Nanobody mutations against a bacterial peptide-methionine (R)-S-oxide reductase

Target sequence: MKKDKEYWKKNLDKMSYEVLRNAATEMPFSGKYNMFFDNGLYKCKGCGNVLFDSKSKFDSGCGWPSFDECIKGSIIYKEDNSLNRKRTEILCSNCDGHLGHVFDDGPTETGLRYCVNSASLNFKKD

Starting nanobody sequence: QVQLVESGGGVVQTGDSLMLSCTVSGHISDKSIMGWFRQTPRKQREFVAAIFLETGFAIYGNSVKGRFTVSRDNAKNMVYLRMNSLKPEDTAVYFCAVYVPYPGTSLSYDDLIYWGQGTQVTVSS

Backbone model:
């Protein structure tokens, strides 16, 4: 899915636009999904692609929504060397929107922690 | 080693204005985000406002939007919260926080955020 910047600016609030299109990070502990554990699906706020199931969500204590597993095929992985840190960026596979990063320090059997900006997500209740 | 000190809290009446200040000791990257949170007894900490130090882009919690303004003075290492049209519901301890994107090493996210000790704001009816 390809759209120009004017489309995204028109269809996204300012914070979601900055996260999805400019790879901004929301202030930790400020996001509405940080301590939110209702059952349902998390979709890309830009394009509606299904990214995470609530069953994979856990409280990491780090200030952002955390998941131990993504929906198969929903995520693109990209090396990120910004800030002199070696991290793995995660992007929506449909619109290339920036979601956050994934780490290998997860506490569950997957060993993974998808650390995701609330501003990149819309929740759909079961 | 970043330390934050809030000042400017106090007791005011409904409808008054008040300005809080946060001074940051040490040097922080202009890529940092500074913000304000508030907490009342027996409630979870509530996000109030944040400002991106590089761009001046400001974000507000829904309960304060239109009434509060966050601003920065990078030369003085200060962030401010102007609170207008105060209500009794705004009574809380207000905490300054800074999120510092730390270059160089893989650290936990907990090492990248610093909190002040808080300043009390009380709004009388």
């Amino acid at each position: 899915m390809k759209k120009d910047k004017e489309y995204w600016k028109k269809n996204l609030d300012k914070m979601s636009y900055e996260v999805l299109r400019n790879a901004a990070t929301e202030m930790p502990f400020s996001g509405k999904y940080n301590m939110f554990f209702d059952n349902g699906l998390y979709k890309c706020k830009g394009c509606g692609n299904v990214l995470f199931d609530s069953k994979s969500k856990f409280d990491s204590g780090c200030g952002w929504p955390s998941f131990d597993e993504c929906i198969k095929g929903s995520i693109i992985y990209k090396e990120d060397n910004s800030l002199n840190r070696k991290r793995t960026e995660i992007l929506c596979s449909n619109c290339d929107g920036h979601l956050g990063h994934v780490f290998d320090d997860g506490p569950t059997e997957t060993g993974l922690r998808y650390c995701v900006n609330s501003a990149s997500l819309n929740f759909k209740k079961d | 080693q970043v330390q934050l000190v809030e000042s400017g809290g106090g007791v005011v009446q409904t409808g008054d204005s008040l300005m809080l200040s946060c001074t940051v000791s040490g040097h922080i990257s202009d890529k940092s985000i500074m913000g304000w949170f508030r907490q009342t007894p027996r409630k979870q900490r509530e996000f109030v406002a944040a400002i991106f130090l590089e761009t001046g882009f400001a974000i507000y919690g829904n309960s304060v939007k239109g009434r509060f303004t966050v601003s920065r003075d990078n030369a003085k290492n200060m962030v401010y919260l102007r609170m207008n049209s105060l209500k009794p519901e705004d009574t809380a301890v207000y905490f300054c926080a800074v999120y510092v994107p730390y270059p160089g090493t893989s650290l936990s996210y907990d090492d990248l955020i610093y909190w002040g000790q808080g300043t009390q704001v009380t709004v009388s009816s």

The site centers on the target's M27, P28 and F29, which lie in a loop, with helical K14 and M15 and loop residues W64 and L83 also taking part. The nanobody meets it with all three CDRs and several aromatic framework residues. Numbering is sequential along each chain and follows no antibody scheme. None of these nanobodies has been made or assayed, and all structures and binding effects are computed.

Each design mutates the template, meaning the best nanobody so far, which at first is the starting sequence.

Y99→L, in CDR3, is predicted to bind much more weakly. The tyrosine lies against the target's M27, P28 and W64, whereas the leucine design has no reliable pose. Leucine is hydrophobic too, but probably lacks the reach and flat face needed to span these residues.

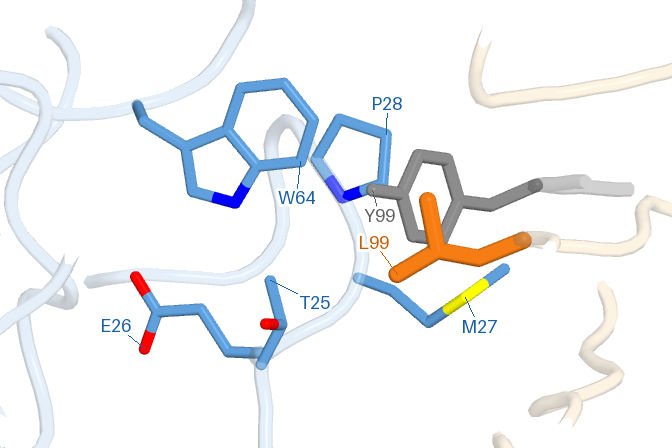
Y99→L near the target's M27, P28 and W64, with the old side chain in gray, the new one in orange and target residues in blue. These views use one predicted model apiece and draw its polar contacts as dashes; the text goes by what most predictions agree on, which may be fewer bonds.

F57→W, in CDR2, leaves predicted binding about the same. Phenylalanine rests on the target's K14 and M15, and the larger tryptophan also reaches E18. This part of the helix seems to accept either ring, and the template keeps F57.

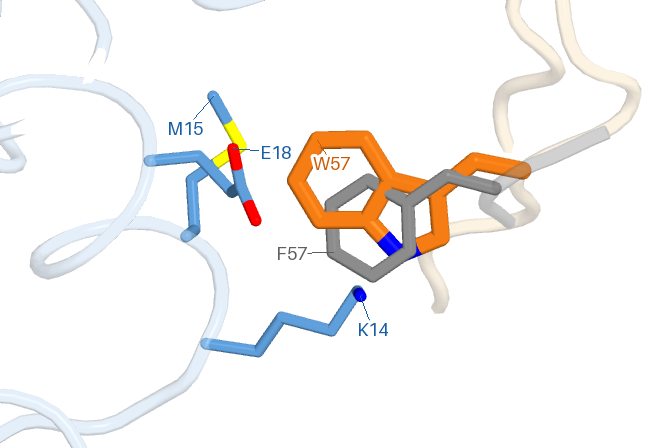
F57→W beside the target's K14, M15 and E18.

A97→F, at the base of CDR3, is strongly disfavored by the calculation. Alanine only grazes the target's M27, and with phenylalanine the complex cannot be modelled with confidence. The ring may fill space that the methionine needs.

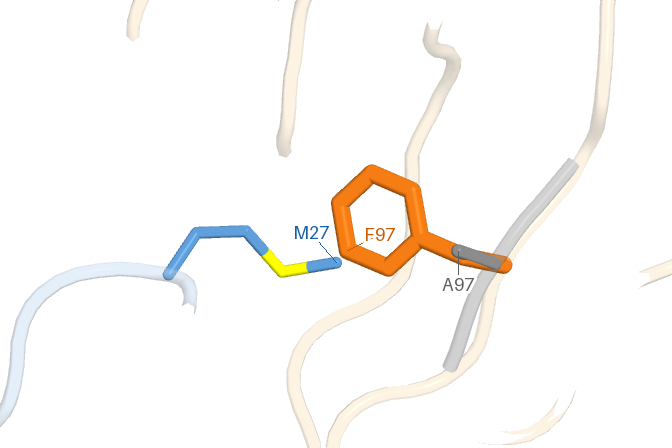
A97→F near the target's M27, with the variant overlaid on the template's pose.

P101→K, in CDR3, is expected to reduce affinity sharply. Proline sits against the target's L83, and no dependable pose emerges with lysine. A flexible, charged side chain is a poor partner for leucine, and losing proline may also loosen the loop.

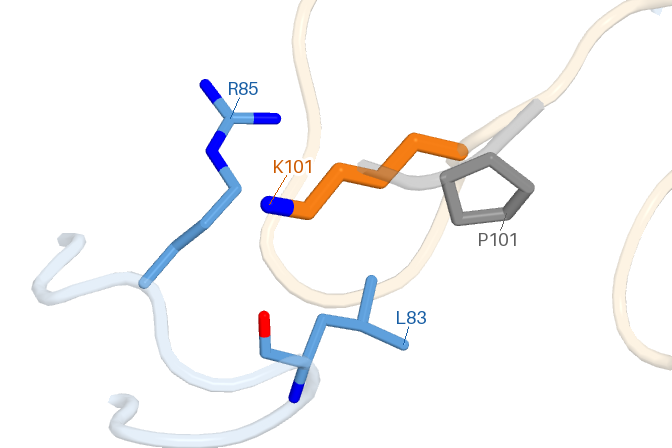
P101→K near the target's L83 and R85, with the variant overlaid on the template's pose.

P101→I is predicted to impair binding severely as well. Isoleucine could in principle replace proline's hydrophobic contact with the target's L83, yet the pose is again uncertain. Together, the two substitutions suggest that proline's compact ring or its restraint on the backbone matters more than hydrophobicity alone.

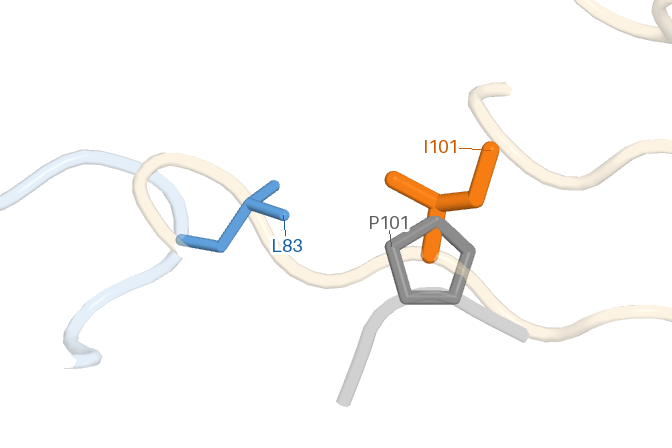
P101→I near the target's L83, with the variant overlaid on the template's pose.

With G35→L, in CDR1, the nanobody is predicted to bind far more weakly. Glycine lies at the edge of contact with the target's M27, and the leucine design finds no convincing placement. Having no side chain here may be what leaves room for the methionine.

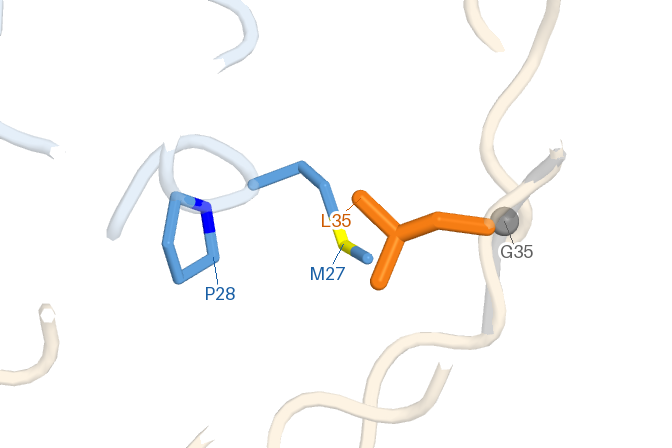
G35→L near the target's M27 and P28, with the variant overlaid on the template's pose.

Y102→F, in CDR3, makes little difference to predicted affinity. Tyrosine only brushes the target's L83 and R85, and phenylalanine makes no consistent contact. The hydroxyl appears to contribute little, and the template is unchanged.

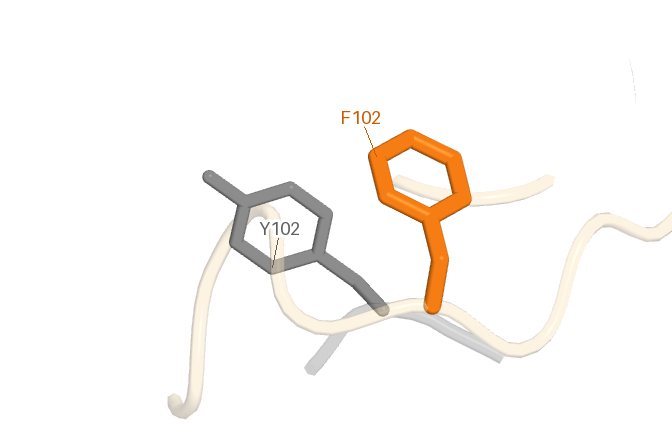
Y102→F, with no target residue close enough to be drawn.

F52→Y, in CDR2, is predicted to bind more tightly. Phenylalanine leans on the target's M15, while tyrosine forms a hydrogen bond to the backbone of the target's T25. The added hydroxyl probably explains the gain, since it keeps the ring and supplies a partner for a polar main-chain group. This design becomes the template.

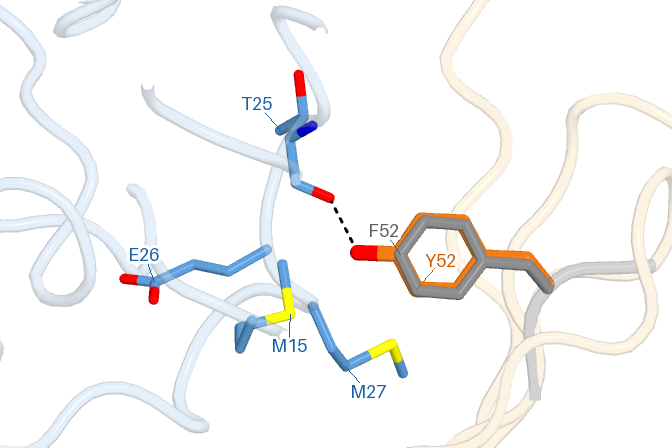
F52→Y among the target's M15, T25, E26 and M27.

Y52→R is expected to reduce affinity greatly. The design has no trustworthy pose to replace the one in which tyrosine bonds to the target's T25. Arginine can donate hydrogen bonds, but its flexible, charged chain likely fits worse than either aromatic ring near the target's M15. Y52 stays.

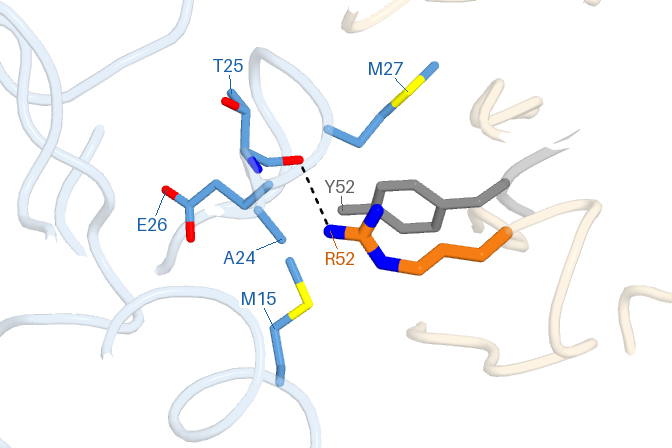
Y52→R among the target's M15, A24, T25, E26 and M27.

The calculation heavily disfavors I33→K, in CDR1. Isoleucine presses against the target's M27, and the lysine design cannot be placed reliably. The mutation probably trades a snug hydrophobic contact for a charge that is costly to bury.

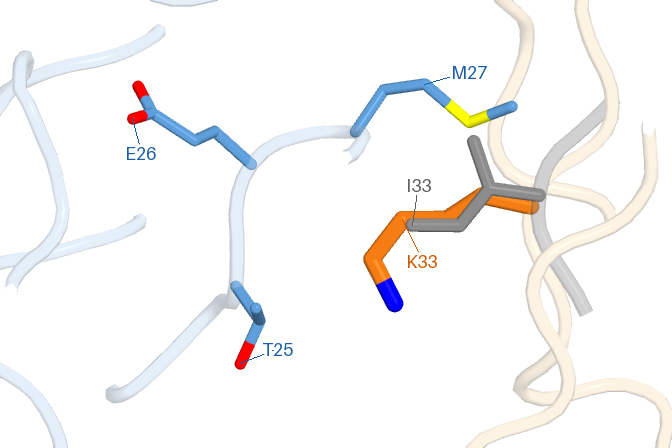
I33→K beside the target's T25, E26 and M27.

M34→V, also in CDR1, is essentially neutral for predicted binding. The binder's methionine scarcely reaches the target's M27, and valine has no lasting contact. This position usually points into the nanobody's core, which may explain the indifference. The template retains M34.

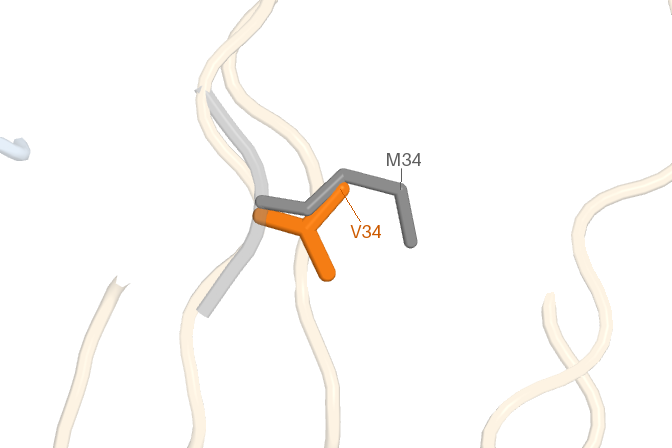
M34→V, with no target residue near enough to be shown.

Y99→M is predicted to bind much more weakly. Tyrosine's contacts with the target's M27, P28 and W64 give way to an uncertain pose. Methionine is longer and more adaptable than leucine but does not rescue the position, which points to a need for the tyrosine ring or its hydroxyl.

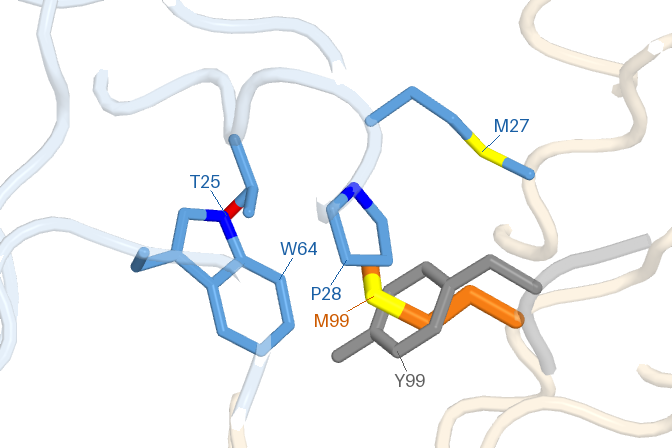
Y99→M near the target's T25, M27, P28 and W64.

Y102→E is expected to enhance affinity. In the current template tyrosine lies against the target's L83, and glutamate does the same, so the contacts do not explain the gain. Attraction to the target's nearby R85 is possible, although no salt bridge is seen. E102 joins Y52 in the template.

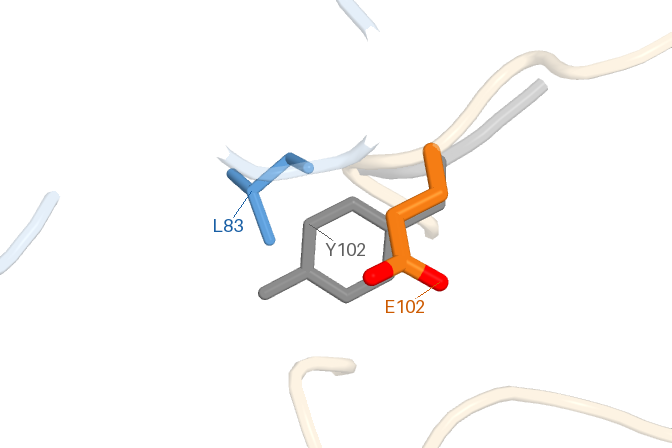
Y102→E beside the target's L83.

E102→Q is predicted to impair binding. Glutamine has nearly the same shape as glutamate but no charge, and its contact with the target's L83 is only marginal. With glutamate preferred over both tyrosine and glutamine, the negative charge is the likeliest useful feature. The template keeps E102.

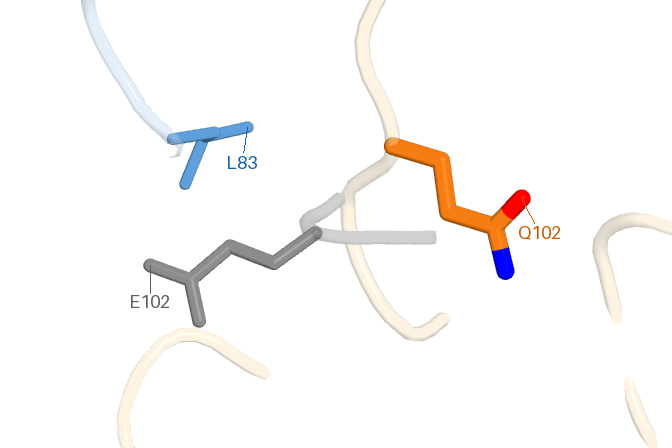
E102→Q beside the target's L83.

I59→N, in CDR2, is favored by the calculation. Both side chains touch the target's M15, and no new hydrogen bond appears, so the contacts leave the improvement unexplained. A small polar residue may suit this spot if it is partly exposed to water. N59 is carried into the template.

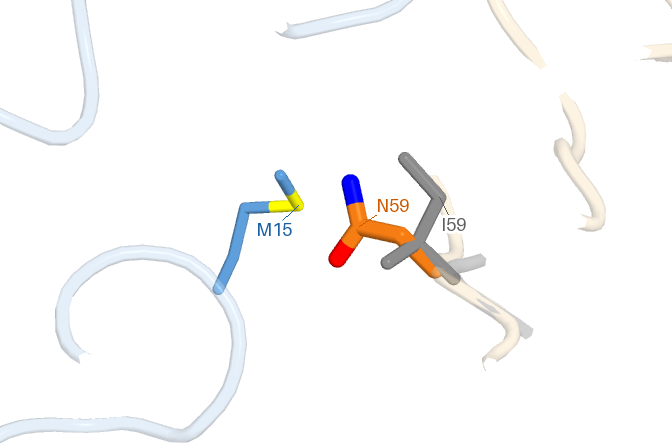
I59→N beside the target's M15.

G35→R is predicted to weaken binding drastically. Glycine just reaches the target's M27, and with arginine there is no credible pose. Since a hydrophobic and a charged replacement fare similarly, crowding is the simplest explanation. G35 stays.

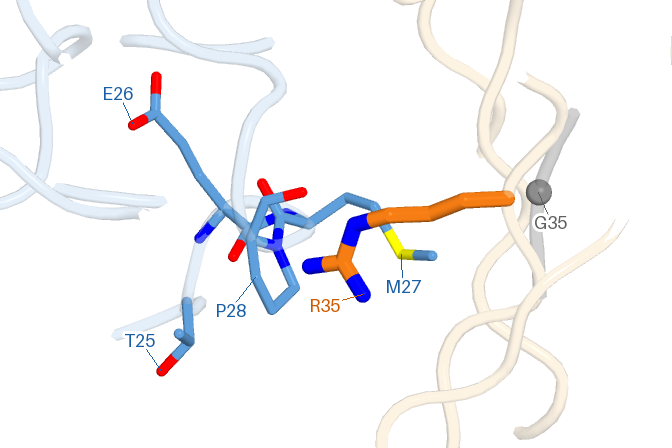
G35→R near the target's T25, E26, M27 and P28, with the variant overlaid on the template's pose.

The best design overall carries F52→Y + I59→N + Y102→E. It is predicted to bind far more tightly than the starting nanobody, and its interface is modelled with confidence.

Final nanobody sequence: QVQLVESGGGVVQTGDSLMLSCTVSGHISDKSIMGWFRQTPRKQREFVAAIYLETGFANYGNSVKGRFTVSRDNAKNMVYLRMNSLKPEDTAVYFCAVYVPEPGTSLSYDDLIYWGQGTQVTVSS

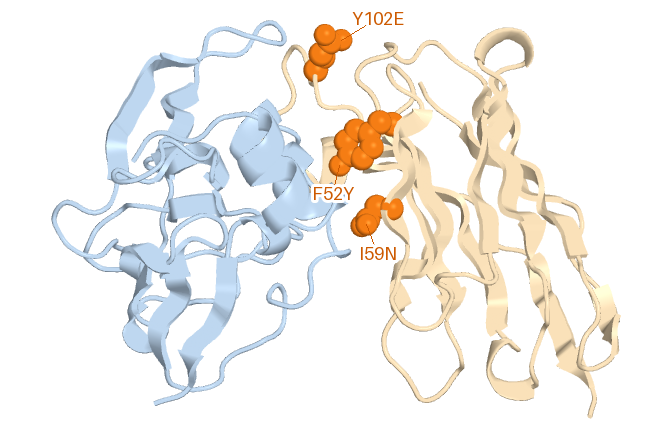
The whole final complex, with the target in pale blue, the binder in pale orange and the side chains that differ from the start as orange spheres.

The predictions favor a binder that surrounds the target's M27 with hydrophobic side chains while leaving it room. The binder's I33, F37, F47 and A50 supply that surface, with the small G35 and A97 close by. Next to it, the binder's Y99 covers the target's P28 and W64, and the binder's F37, I113 and W115 meet the target's F29. The binder's Y109 adds contacts with the target's C62 and R113. Of these positions, only 33, 35, 97 and 99 are probed by mutation, and each prefers its original residue.

Toward the target's helix, the calculation favors tyrosine at binder position 52 to hydrogen bond with the target's T25 backbone, phenylalanine or tryptophan at 57, and asparagine over isoleucine at 59. By the target's L83 and R85, it favors glutamate at binder position 102 and proline at 101, which in the final model touches L83 and bonds to R85 through its backbone.

The changes predicted to cost most are added bulk at binder positions 35 and 97, a positive charge at 33 or 52, a nonaromatic side chain at 99, and loss of the proline at 101.